Shaping a Nanobody to a Putative XRE-Type DNA-Binding Protein

The surface covered by this nanobody was made of short helices and their connecting loops, with a hydrophobic patch beside a run of charged residues. It belonged to a putative XRE-type DNA-binding protein from Longimicrobium. All structures and binding outcomes described here were computed, and none was measured.

Target sequence: MIGHVTPADANIFADLGFEPIEAASLFLRSQLMRELVVIMRQRELKQQEAAALFGVSQPRVSELKRGKIDSFTIDSLVNMLAHAGMEVRVSLKKADEPRVVAPEVEEEWPEPEHALG

Starting nanobody: QVKLEESGGGLVQAGGSLRLSCAASGRTLSDYAAGWFRQTPGKERELVAAILPGSSTTHYADSVKGRFTISRDNAKSTVYLQMNSLKPEDTAVYYCAAFDPLDGAEYWGPGTQVTVSS

Predicted starting complex, target first:
């Protein structure tokens, strides 16, 4: 299910011990990458077709599908979504620790409760 | 669906070394964030080491930095934990976990016992 992300939900990268600022960036990037993969699935795109749609090379689509989060910037992911006709909305809320407000898309991100124990 | 299985646990003397392996079936582990966690009776499970998809970025708990190394072998779909300079406080059940960064799915192995005698 894709469409929106609850920004206060578990951040697996924080649970994996990454620094809070880095974990927030990794989490936001993973959510944007998920939306791109959903577009590929919904439109039944092969990698070459997805590359054309997203305005990137086929190797970049391969990295996207493999979840190579540290190879992408938020800027690059927003550009790929825009090429696919998607608008990213951002909202912010004040937090006790640094947080990144996840992009609002029509999706609910499942929380892995086992890891957060 | 991914199924994980740990191996390499056992009894070792303090100062010794062990290498844990986590093998995946059905899918390659290279597409997942992977981690090793450990738990002693009566305590919460704690992170030991983690590695991001694509095997480039790692993280370690402070208690194991410089002694433990996480790595992966994409050809074998296996994640490793090399444990050196083992201490009695490293005694625990060690669990391998894999996390799909795109859909949030998580998978856990059944665990392997590591016992470090003094």
């Amino acid at each position: 299910m894709i469409g929106h992300v609850t920004p206060a939900d578990a951040n697996i990268f924080a649970d994996l011990g990454f620094e809070p600022i880095e974990a927030a960036s990794l989490f936001l990037r993973s959510q944007l990458m998920r939306e791109l993969v959903v577009i590929m699935r919904q439109r039944e795109l092969k990698q070459q077709e997805a590359a054309a749609l997203f305005g990137v090379s086929q190797p970049r689509v391969s990295e996207l599908k493999r979840g190579k989060i540290d190879s992408f910037t938020i800027d690059s992911l927003v550009n790929m979504l825009a090429h696919a006709g998607m608008e990213v909305r951002v909202s912010l809320k004040k937090a006790d620790e640094p947080r990144v407000v996840a992009p609002e898309v029509e999706e609910e991100w499942p929380e892995p409760e086992h890891a957060l124990g | 669906q991914v199924k994980l299985e740990e191996s390499g646990g056992g009894l070792v003397q303090a100062g010794g070394s062990l290498r844990l392996s986590c093998a995946a079936s059905g899918r390659t582990l290279s597409d997942y964030a992977a981690g090793w966690f450990r738990q002693t009776p009566g305590k919460e499970r704690e992170l030991v080491a983690a590695i991001l998809p694509g095997s480039s970025t790692t993280h370690y708990a402070d208690s194991v930095k410089g002694r433990f190394t996480i790595s992966r072998d994409n050809a074998k779909s296996t994640v490793y934990l090399q444990m050196n300079s083992l201490k009695p406080e490293d005694t625990a059940v060690y669990y391998c976990a894999a996390f799909d960064p795109l859909d949030g799915a998580e998978y856990w192995g059944p665990g392997t016992q590591v016992t470090v005698s003094s």

Residues are numbered sequentially along each chain, without an antibody numbering scheme. At the start, the nanobody's Phe37, Leu47, Ala50 and Phe99 surrounded the target's Leu16, while CDR2 and CDR3 reached its Gly67. Each round changed the nanobody and compared it with the reference, the best design up to then.

Round 1 paired P101I with D103T in CDR3, and the predicted outcome was a gain in binding. Pro101 had rested against the target's Gly67 and Ile69. Ile101 kept both, reached Ile12 and Phe13, and hydrogen-bonded through its backbone to the target's Arg34. Position 103 only grazed the target before and after. Fuller hydrophobic packing was a plausible cause, although the changes were not separated. Both were carried forward.

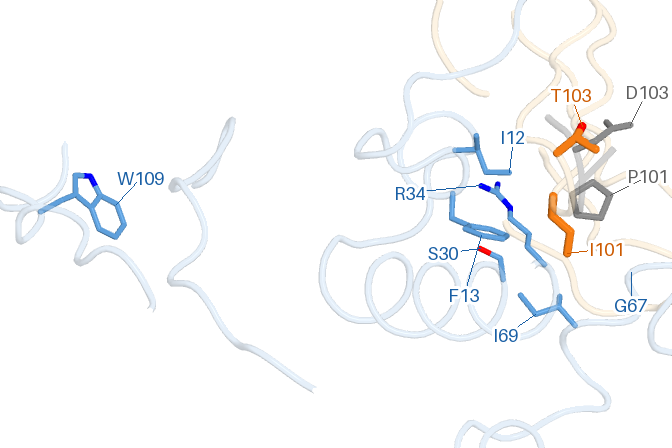
P101I and D103T near the target's Ile12, Phe13, Arg34, Gly67 and Ile69, with old side chains gray, new ones orange and target residues blue. Throughout, dashed lines are the polar contacts of just the one model drawn; the discussion ignores those that don't recur across predictions.

Round 2 tested A105E in CDR3, and the computed verdict was neutral for binding. Ala105 had brushed the target's His4 and Val5, and glutamate found no steady partner. The reference stood.

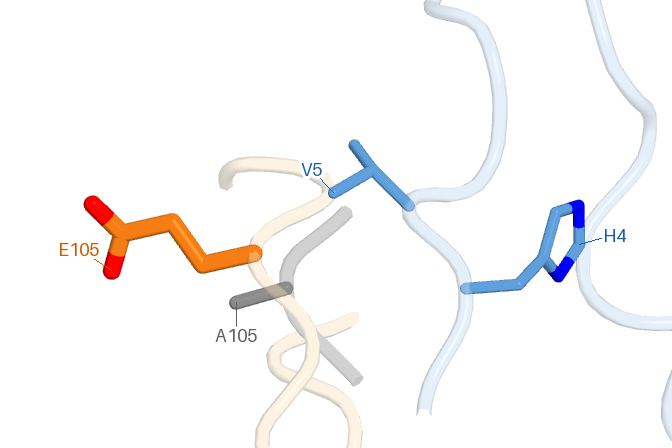
A105E with the target's His4 and Val5.

In round 3, the CDR2 change G54N improved predicted recognition of the target. Glycine had scarcely reached the target's Lys68. Asn54 lay against Arg66 and Lys68, hydrogen-bonding to the Arg66 backbone and, through its own backbone, to Lys68. These additions apparently outweighed the loss of the nanobody's Asp31 salt bridge and Ser30 hydrogen bond to Arg66, and of its Glu106 bond to Thr6. The change was kept.

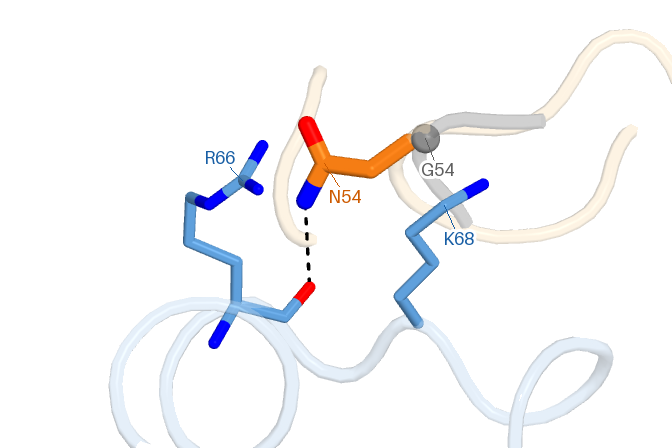
G54N with the target's Arg66 and Lys68.

In round 4, the model suggested that A105G left affinity about where it was. Neither alanine nor glycine made lasting contact with the target, which fitted the earlier tolerance of glutamate here. Ala105 stayed.

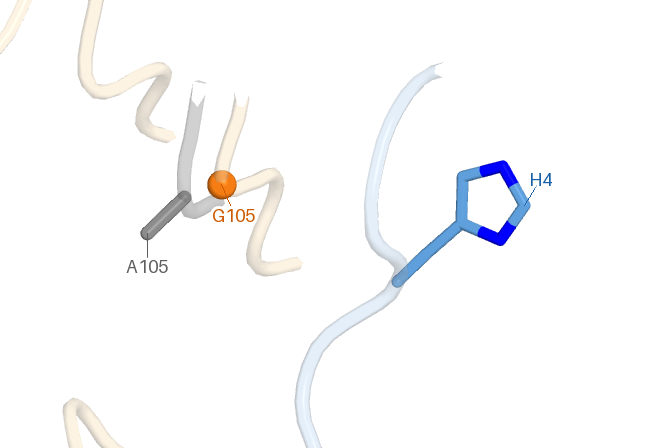
A105G with the target's His4.

In round 5, grafting D100P and T103V onto the reference loosened its predicted grip. Proline lost Asp100's faint contact with the target's Arg34, while valine grazed that residue as threonine had. The nanobody shifted, and its Asp31 left the target's Arg66. Proline restricts the backbone and may have reshaped CDR3, but this round could not separate the changes. Neither was kept.

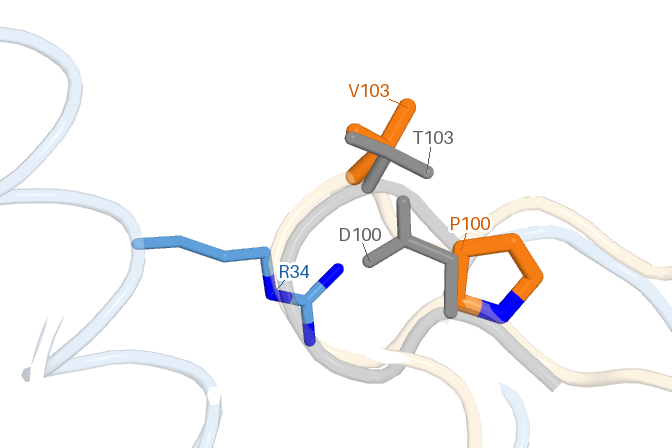
D100P and T103V with the target's Arg34.

With F99P in round 6, the modelled complex seemed far more loosely bound. The aromatic ring in CDR3 had spanned the target's Ile12 and Leu16, whereas proline reached only Leu16. Lost hydrophobic cover, perhaps with a distorted loop, was the likely cost. The nanobody's Asp31 regained its salt bridge to Arg66 without rescuing the design, and Phe99 stayed.

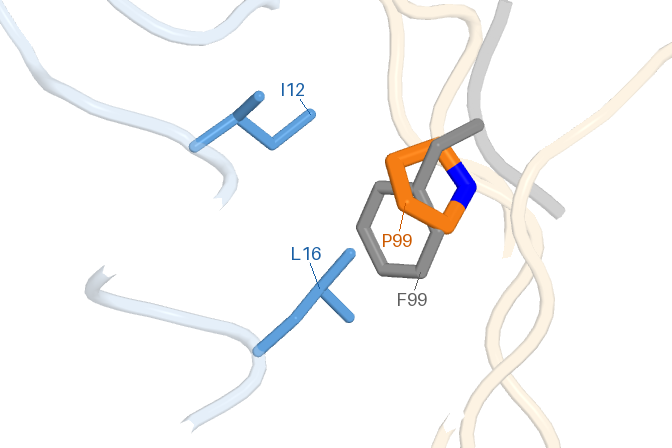
F99P with the target's Ile12 and Leu16.

Round 7 combined N54V and I101L, for a large predicted loss in binding. Valine still touched the target's Arg66 and Lys68, but Asn54's hydrogen bonds were gone. Leu101 touched the target's Ile12, Phe13 and Ile69 but lost Gly67 and the backbone bond to Arg34. The nanobody shifted, giving up packing through Pro53, His59 and Leu102. Either change could have been responsible, and both were dropped.

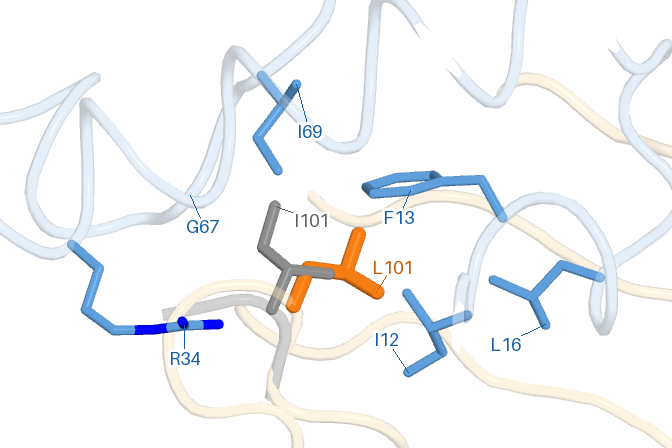
I101L with the target's Ile12, Phe13, Arg34, Gly67 and Ile69.

Round 8 tested D100Q with I101T, and the computed verdict was strongly destabilizing for binding. Gln100 had no steady contact. Thr101, like leucine before it, lost the target's Gly67 and the bond to Arg34, and the nanobody again moved. New hydrogen bonds from its Gly104 and Glu106 to the target's Thr6 evidently did not compensate. The pair was discarded.

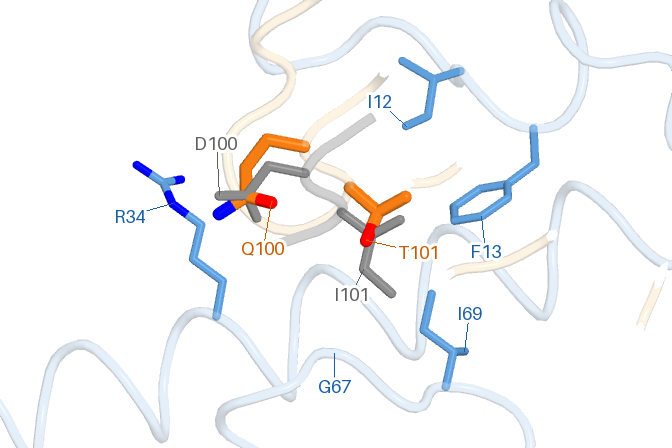
D100Q and I101T with the target's Ile12, Phe13, Arg34, Gly67 and Ile69.

In round 9, the variant carrying D31N and N54G had poorer predicted recognition than the reference. Asn31 in CDR1 leaned on the target's Arg66 as aspartate had. Gly54 lost the hydrogen bonds to Arg66 and Lys68, and the nanobody's Leu102 came away from Lys65 and Gly67. Since round 3 had isolated the benefit of Asn54, its removal was the likelier cause. The reference stood.

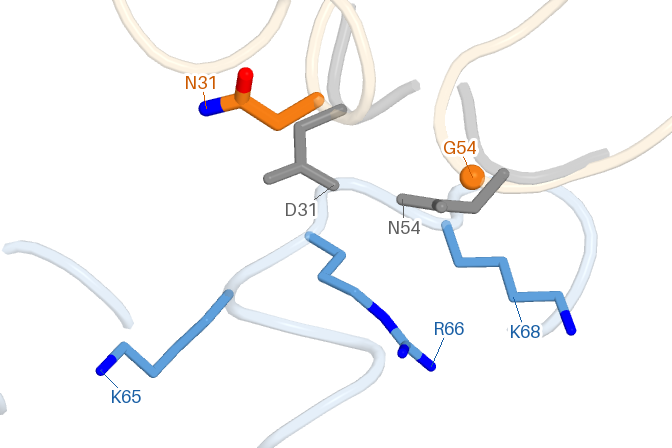
D31N and N54G with the target's Lys65, Arg66 and Lys68.

In round 10, the model suggested that L102R left affinity much lower than before. This CDR3 leucine had nestled among the target's Met33, Val37, Lys65 and Gly67. Arginine kept Gly67 and hydrogen-bonded to the Lys65 backbone, but abandoned Met33 and Val37 as the nanobody shifted. A positive charge probably suited this hydrophobic site, bordered by basic residues, poorly. Leu102 stayed.

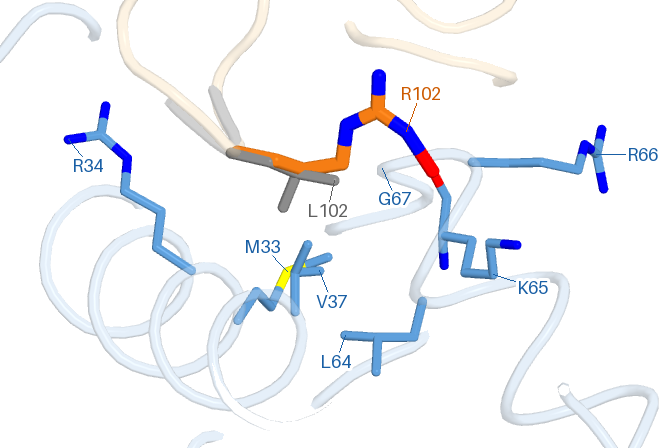
L102R with the target's Met33, Val37, Lys65 and Gly67.

In round 11, grafting A34V in CDR1 and S56D in CDR2 onto the reference improved its predicted grip. Neither position touched the target steadily before or after, so the contacts did not explain the result. Both changes were carried forward.

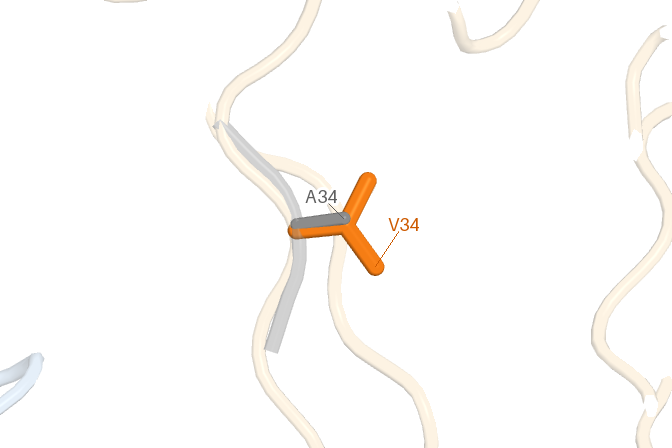
A34V, with the old nanobody laid onto the new pose and no target residue near enough to draw.

With S55L in round 12, the modelled complex seemed far more loosely bound. The hydroxyl of this CDR2 serine had hydrogen-bonded to the target's Asp70. Leucine pressed against Lys68 and Asp70 but could offer the carboxylate no such bond, a likely reason for the loss. The nanobody's Leu102 also left Val37. The change was rejected.

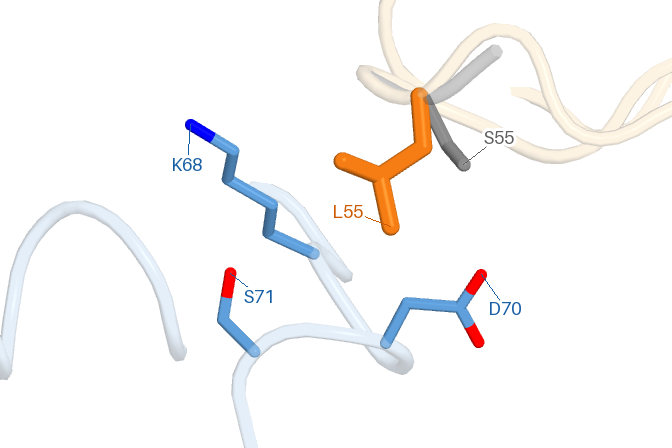
S55L with the target's Lys68, Asp70 and Ser71.

Round 13 introduced P53Q in CDR2, and the predicted outcome was a large loss. Glutamine kept proline's contact with the target's Gly67 and added a hydrogen bond to its backbone, while the nanobody's Leu102 gained a backbone bond to Arg34. However, neighboring Asn54 lost its hold on the target's Arg66. Proline may have shaped the turn that presented Asn54, and it was retained.

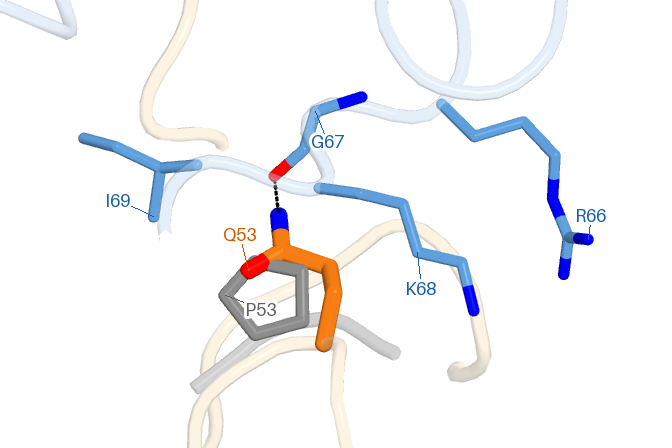
P53Q with the target's Arg66, Gly67 and Lys68.

Round 14 tested H59S in CDR2, and the computed verdict was stabilizing for binding. Histidine had hydrogen-bonded to the backbone of the target's Gly17. Serine bonded to the Leu16 backbone instead and still lay against Gly17 and Phe18. The smaller side chain perhaps fitted this turn more closely, although the nanobody's Ile101 lost contact with Ile12. The variant became the reference.

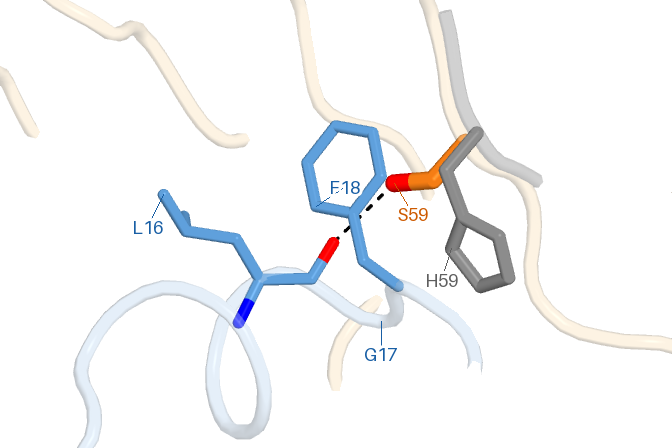
H59S with the target's Leu16, Gly17 and Phe18.

In round 15, T103V alone gave predicted recognition about equal to that of the reference. Both side chains only skimmed the target's Arg34, and the nanobody's Ile101 slipped off Gly67 at no evident cost. This pointed to D100P as the likelier culprit in round 5. Thr103 stayed.

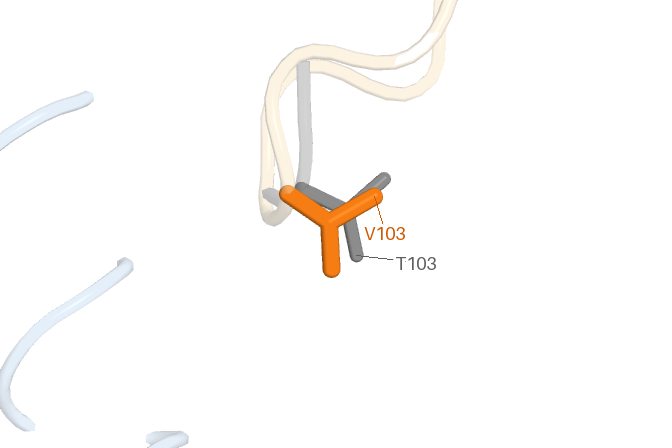
T103V, with no target residue near enough to draw.

In round 16, the model suggested that S55R left affinity far lower than before. Arginine touched the target's Asp70 and hydrogen-bonded to Ser71, but lost serine's bond to Asp70 and brought a positive charge close to Lys68. Repulsion may have contributed, though what arginine shared with leucine was greater bulk and the missing Asp70 bond. Ser55 stayed.

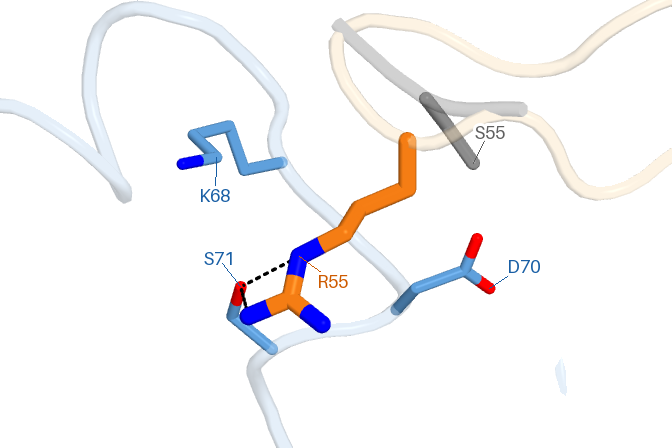
S55R with the target's Lys68, Asp70 and Ser71.

In round 17, grafting G35Y in CDR1 and I101S onto the reference greatly loosened its predicted grip. Tyr35 settled against the target's Leu16, which glycine had hardly reached, while the nanobody's Phe99 lost that contact. Ser101 kept the backbone bond to Arg34 but none of isoleucine's packing with the target's Phe13, Gly67 and Ile69. Crowding and lost hydrophobic contact were both plausible causes, and neither change was kept.

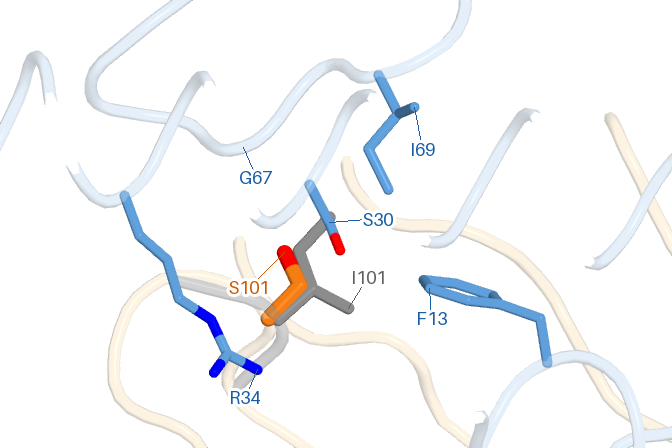
I101S with the target's Phe13, Arg34, Gly67 and Ile69.

With L52H in round 18, the modelled complex seemed far more loosely bound. This CDR2 leucine had fitted against the target's Phe13, Phe18 and Leu26. Histidine kept Leu26 and hydrogen-bonded to Asp70, but left both aromatic rings. The nanobody's Thr57 and Ser59 also lost contacts along the target's Leu16 to Phe18 turn. One polar bond apparently could not replace that packing, and Leu52 stayed.

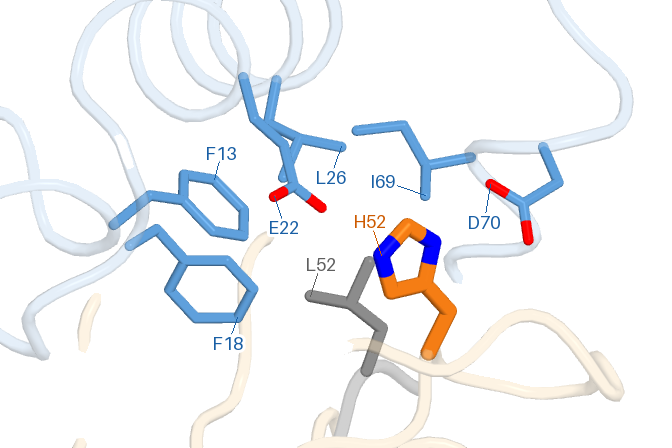
L52H with the target's Phe13, Phe18, Leu26 and Asp70.

The best design overall was therefore that of round 14, carrying A34V, G54N, S56D, H59S, P101I and D103T. It was predicted to bind far better than the starting nanobody, and its interface was modelled with confidence.

Final nanobody: QVKLEESGGGLVQAGGSLRLSCAASGRTLSDYAVGWFRQTPGKERELVAAILPNSDTTSYADSVKGRFTISRDNAKSTVYLQMNSLKPEDTAVYYCAAFDILTGAEYWGPGTQVTVSS

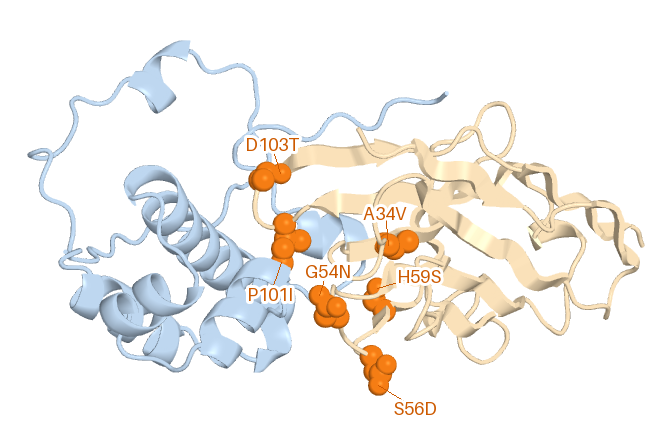
The final complex, with the target pale blue, the nanobody pale orange and side chains that differ from the start as orange spheres.

For this target, the predictions favored a hydrophobic center. The nanobody's Phe99, supported by Phe37, Leu47 and Ala50, covered the target's Leu16. Leucine at 52 suited the target's Phe13, Phe18 and Leu26, and leucine at 102 suited its Met33 and Val37. Isoleucine at 101 appeared preferable against Phe13 and Ile69, although every change there came with a second one.

Around this center, the predictions favored compact polar nanobody residues: Asn54 for the target's Arg66 and Lys68, Ser55 beside Thr57 for Asp70, and Ser59 for the Leu16 backbone, with Pro53 apparently holding the CDR2 turn. Positions 103 and 105 tolerated the single changes tried. The predictions argued against polar or charged side chains at 52 and 102, bulk at 55, proline at 99 and perhaps 100, and any new hydrogen bond gained at the expense of the central packing.